Client: The target is histidinol-phosphatase from Christensenella: MFDYHIHSNVSHDAYDSPVRVAMAAKEKGFAEICFTEHQEIDYPYPEEGMVTLDDALYDRELRKARERVPGIGIKKGVEVSLMPGSLQKIAGYIGSREFDFVIASQHTIKEKDPYFGDSFEGKTLRQAQREYLEEMLFDLEHYEDFDVAGHIGYLDKYLPNIDSLKEKTPFEYRDFPDLLDAILKSVILRGKGIEVNTSNYSVYEWPTPIKSVLKRFYELGGEVVTVGSDAHVADKVGWRFADAAEYMKECGARYVCRFSGRVPEFVPLEKF

The starting binder is a nanobody, numbered sequentially along its chain: EVQLVESGGGLVQAGGSLRLSCVASGILLGRYRNAWYRQPPGNERDWVATIELKIITDADSVKGRFTVSRDNAKNTLYLQMNSLEPEDTATYYCWDFRRRIWGQGTLVTVSS

What is the site like?

Consultant: It combines helices and loops, offering aromatic surfaces at target Tyr15, Tyr115, Phe116 and Tyr158, acids at Asp13, Glu47, Glu48 and Asp163, and bases at Arg20 and Lys236. Nothing here has been made or measured; structures and binding effects alike are predictions. Each mutant is built on and compared with the best design so far, the incumbent.

Client: In CDR1, Arg31 hydrogen-bonds through its backbone to target Tyr115, and Tyr32 bonds to target Glu48. Does the R31F, Y32E mutant gain or lose affinity?

Consultant: It is predicted to lose affinity, so the starting design stays. No reliable pose emerges. Placing an acid near Glu48 may hurt in this setting, but the two mutations cannot be separated.

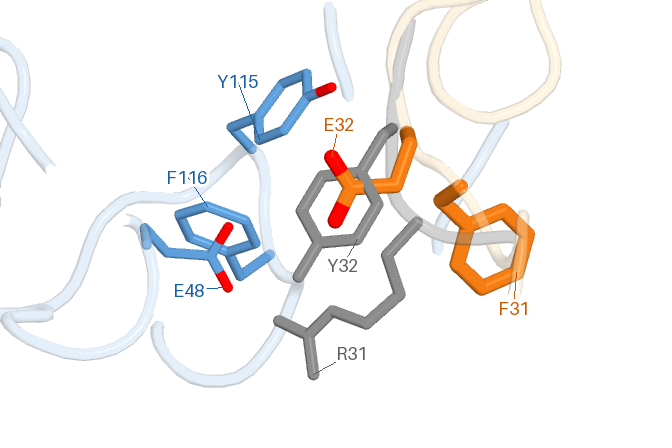
R31F and Y32E laid onto the earlier design's pose near target Glu48, Tyr115 and Phe116, with old side chains gray, new ones orange and target residues blue. The close-ups each come from a single predicted structure, whose polar contacts are dashed; a bond that most other predictions lack is treated as absent in the text.

Client: In CDR2, Lys54 bonds to target Asn161 and pairs with Asp163, while Thr57 grazes target Ser202 and Lys236. Is K54R with T57N likely to gain or lose affinity?

Consultant: Likely to gain, by the prediction, and it becomes the incumbent. Arg54 keeps the salt bridge, rests against Asn161 and bonds to the backbone of target Pro160. Asn57 hydrogen-bonds to Lys236. Both side chains reach farther, which may help.

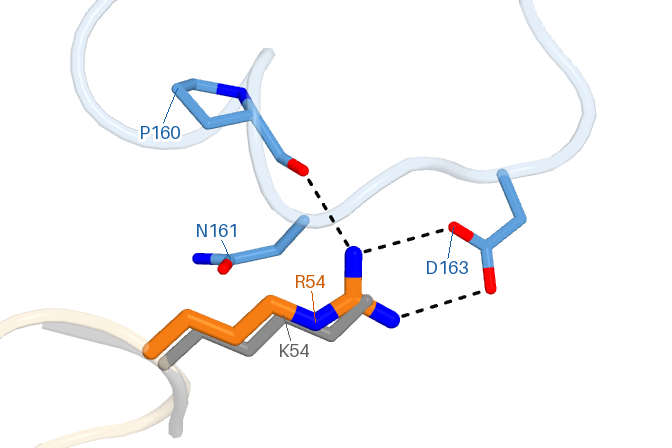
K54R beside target Pro160, Asn161 and Asp163.

Client: Arg31 now skims target Tyr115 and Phe116, CDR2's Glu52 bonds to Tyr115, and CDR3's Arg98 pairs with target Glu48. Tighter or looser after R31Y, E52D and R98K?

Consultant: Much looser in the model, with no dependable pose. Shorter side chains at 52 and 98 might miss their partners, but no single mutation can be blamed.

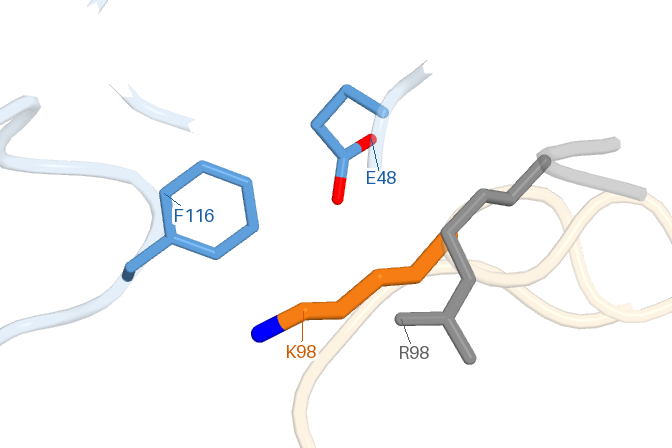
R98K near target Glu48 and Phe116.

Client: Leu53 lies against target Tyr115, Tyr158 and Asn161, Arg54 pairs with target Asp163, and Ile55 covers target Ser202 and Val203. How would L53Y, R54H and I55A change engagement?

Consultant: They are predicted to weaken it greatly, leaving the pose uncertain. Adding bulk, giving up a dependable charge and trimming a hydrophobic side chain together probably spoil CDR2's fit.

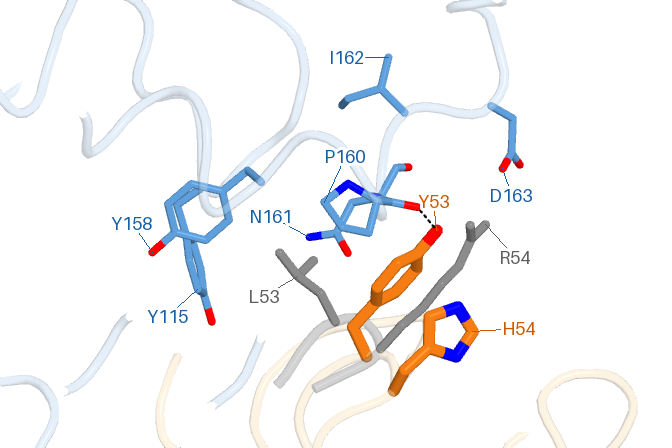
L53Y and R54H among target Tyr115, Tyr158, Pro160, Asn161 and Asp163.

Client: Glu52 bonds to and leans on target Tyr115, and CDR3's Trp95 sits against target Tyr15. With E52L and W95M, would binding get stronger?

Consultant: No, predicted binding stays about the same, and the incumbent stands. Both replacements still contact their tyrosines. Binder Phe97 picks up target Tyr15 and Val233, perhaps offsetting losses such as binder Asp46's salt bridge to target Arg20.

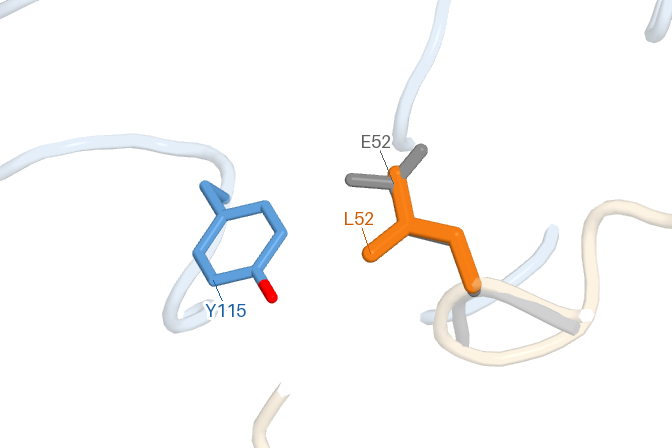
E52L beside target Tyr115.

Client: Arg54 and Arg98 form salt bridges with target Asp163 and Glu48, respectively. Does R54D with R98K gain or lose affinity?

Consultant: It loses predicted affinity. Lys98 keeps its bridge, whereas Asp54 only brushes target Asn161. The charge reversal near Asp163 is the likelier cause.

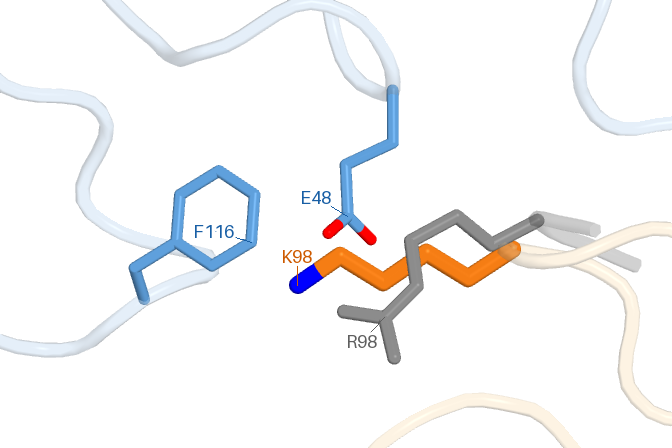
R98K with target Glu48 and Phe116.

Client: Tyr32 now makes only light contact, CDR1's Arg33 pairs with target Asp13 and rests on His232, and Arg98 holds target Glu48. Is a gain or loss likely from Y32E, R33V and R98K?

Consultant: Likely neither; computed affinity holds, and the incumbent stays. Glu32 and Val33 just graze target Tyr115. Lys98 keeps Glu48 and adds a bond to target Glu47's backbone. The Asp13 bridge appears dispensable, at least in this combination.

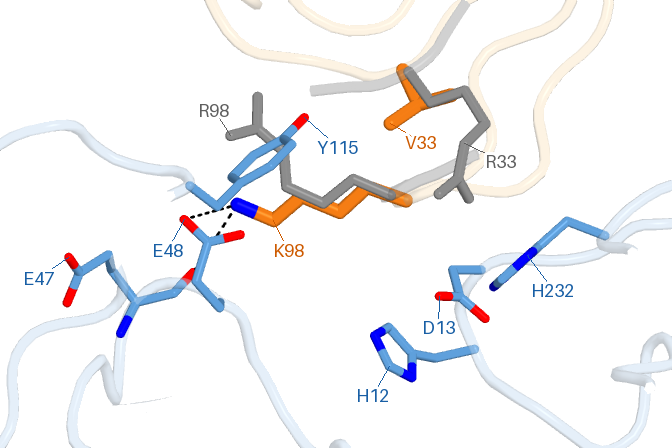
R98K and R33V with target Asp13, Glu47, Glu48, Tyr115 and His232.

Client: Leu53 contacts target Tyr115, Tyr158 and Asn161, and Asn57 bonds to target Lys236. Tighter or looser after L53K and N57S?

Consultant: Neither, really, in the prediction, so neither is kept. Lys53 retains only Asn161, and Ser57 scarcely reaches Lys236. Binder Tyr32 gains contact with target Phe116, though that hardly explains why the losses cost so little.

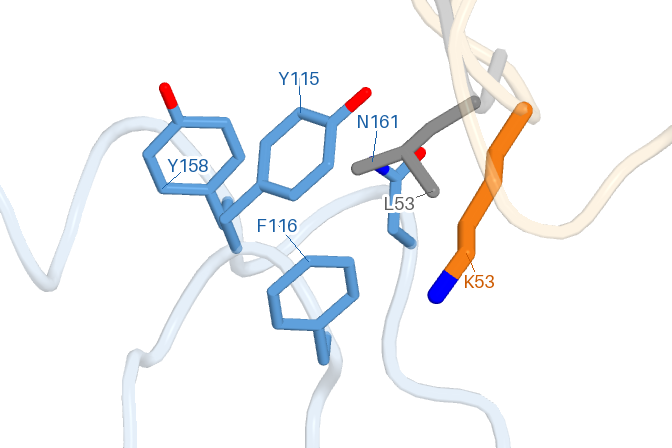
L53K near target Tyr115, Phe116, Tyr158 and Asn161.

Client: Arg33 pairs with target Asp13, and CDR3's Arg100 bonds to the backbone of target Asn9, Ser11 and His12. How would R33H and R100L change engagement?

Consultant: They weaken it in the model. His33 shifts to target Tyr115, Leu100 merely skims His12, and binder Leu53 leaves both its tyrosines. Since Arg33 can be replaced without a net penalty, I suspect position 100: leucine's side chain cannot donate hydrogen bonds.

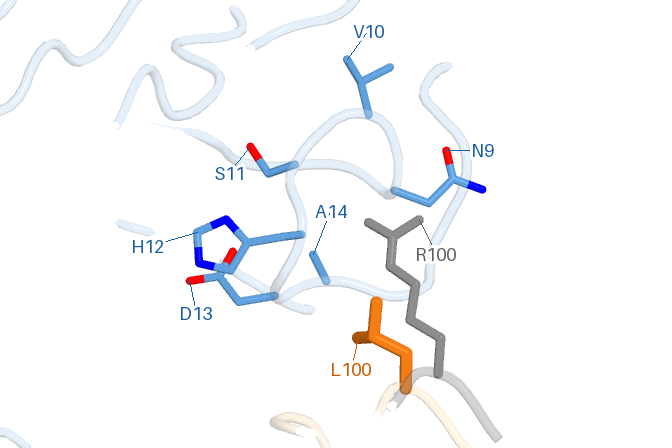
R100L beside the target stretch from Asn9 to Ala14.

Client: CDR1's Gly30 has no lasting contact, and Arg33 engages target Asp13 and His232. With G30K and R33V, would binding get stronger?

Consultant: Yes, it is predicted to, and this becomes the incumbent. Val33 settles against target Tyr115, binder Arg31 bonds to that residue through its backbone, and binder Glu52 switches its hydrogen bond to target Tyr158. Lys30 makes no lasting contact either. The smaller valine may let CDR1 reseat, but neither mutation is tested alone.

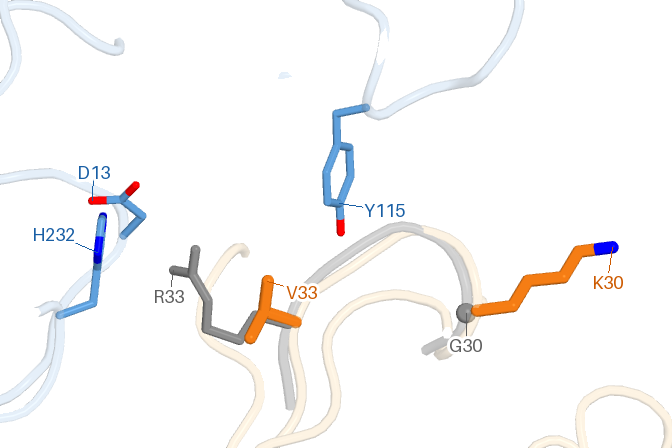
R33V and G30K with target Asp13, Tyr115 and His232.

Client: Glu52 now bonds to target Tyr158, while Arg54 and Arg98 still pair with target Asp163 and Glu48. Does E52L, R54L and R98A together gain or lose affinity?

Consultant: The mutant loses a great deal of predicted affinity and has no trustworthy pose. E52L was tolerated earlier, so removing both positive charges from their acidic partners is the more plausible cause.

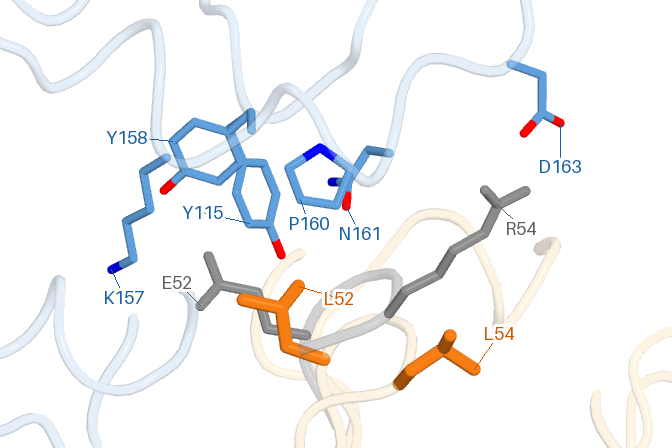
R54L and E52L near target Tyr115, Tyr158, Pro160, Asn161 and Asp163.

Client: Arg31 now forms salt bridges with target Glu47 and Glu48 and touches Tyr115 and Phe116. CDR3's Arg99 has no stable partner. Is R31F with R99K likely to gain or lose?

Consultant: Likely to lose heavily, the model says. Phe31 only brushes the two rings, while Lys99 bonds to Glu47's backbone. The salt bridges from position 31 seem to be surrendered for too little aromatic contact.

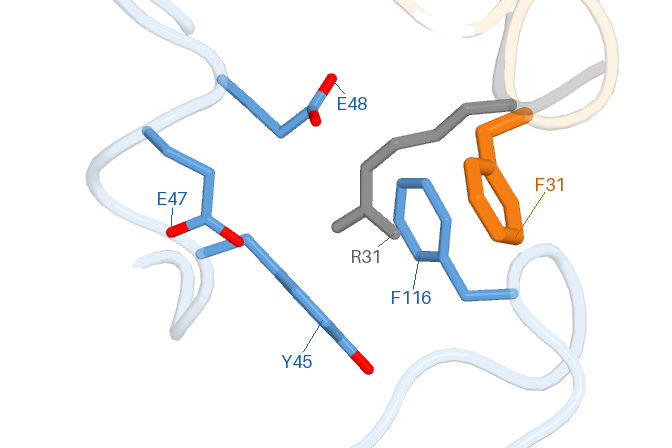
R31F near target Tyr45, Glu47, Glu48 and Phe116.

Client: Arg31 has those same partners, and CDR1's Asn34 has no steady ones. Tighter or looser after R31F and N34L?

Consultant: Far looser, as predicted. Phe31 rests on target Phe116 but lacks the salt bridges and the backbone bond to Tyr115. Leu34 finds no partner, though it could affect the binder's own structure.

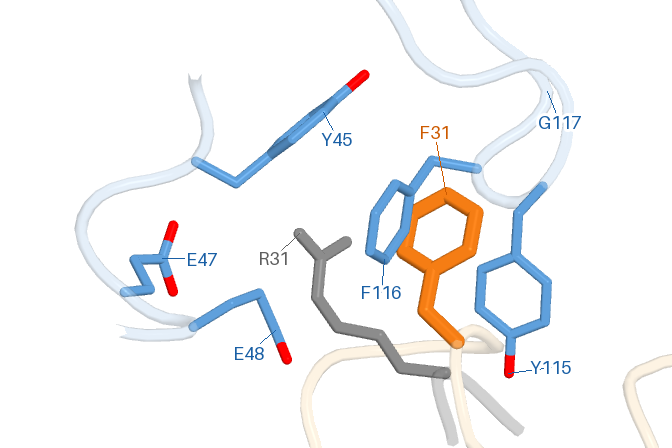
R31F with target Glu47, Glu48, Tyr115 and Phe116.

Client: CDR1's Leu28 has no steady contact, Arg31 pairs with target Glu47 and Glu48, and Tyr32 lies against Glu48. How would L28N, R31F and Y32E change engagement?

Consultant: They strengthen predicted engagement, giving a new incumbent. Phe31 sits against target Tyr115 and Phe116 and keeps the backbone bond. Binder Ile55 gains target Tyr158, and binder Phe97 gains target Val233. Asn28 stays out of contact, and Glu32 is near the like-charged Glu48, so contacts explain this only partly. R31F with Y32E fared worse in the starting design; L28N or the intervening mutations may let the loop seat differently.

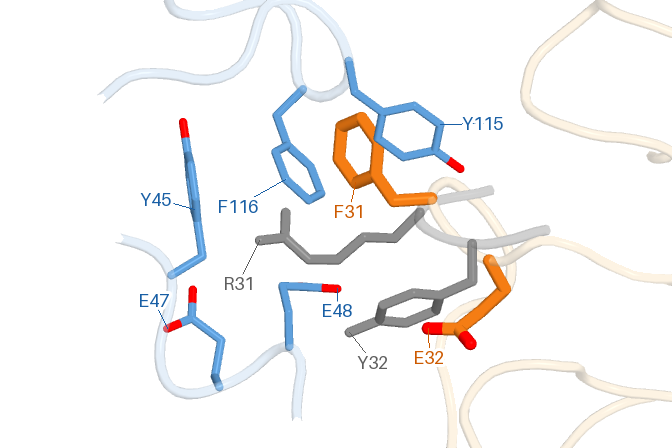
R31F and Y32E near target Glu47, Glu48, Tyr115 and Phe116.

Client: Which design is best overall?

Consultant: That one, carrying L28N, G30K, R31F, Y32E, R33V, K54R and T57N. Its modelled interface is confident, and it is predicted to bind far better than the start: EVQLVESGGGLVQAGGSLRLSCVASGINLKFEVNAWYRQPPGNERDWVATIELRIINDADSVKGRFTVSRDNAKNTLYLQMNSLEPEDTATYYCWDFRRRIWGQGTLVTVSS

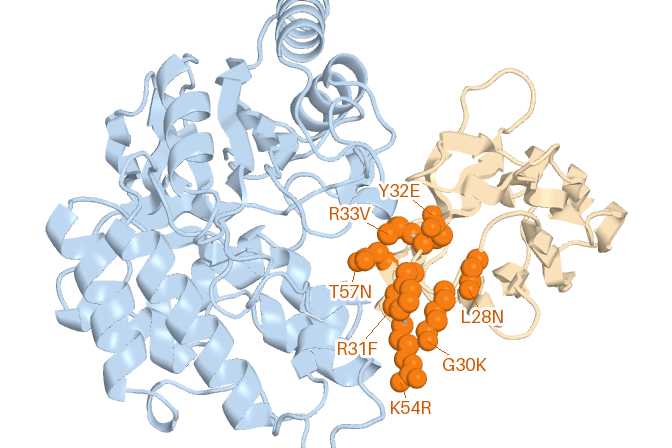
The final complex, with the target pale blue, the binder pale orange and side chains that differ from the start as orange spheres.

Client: What does this target want from a binder?

Consultant: The predictions favor positive side chains at binder 54 and 98, facing target Asp163 and Glu48, and a hydrogen-bond donor such as Arg100 for the backbone around target Asn9 and Ser11. Binder Leu53 and Ile55 supply hydrophobic contact around target Tyr158, although lysine at 53 is tolerated. Binder Tyr37, Trp95, Phe97 and Trp102 gather on target Tyr15. The framework also sets Trp47 against target Val233, and Glu44 and Asp46 against target Arg20, all untested by mutation.

Valine suits binder position 33, while phenylalanine at 31 appears in a gain only alongside Asn28 and Glu32, where it meets both target rings and keeps its backbone bond. The predictions argue against replacing Arg31 without that context, remodelling positions 53 to 55 at once, or removing the positive charge at 54, 98 or 100. Every mutant combines changes, so these remain inferences about individual positions.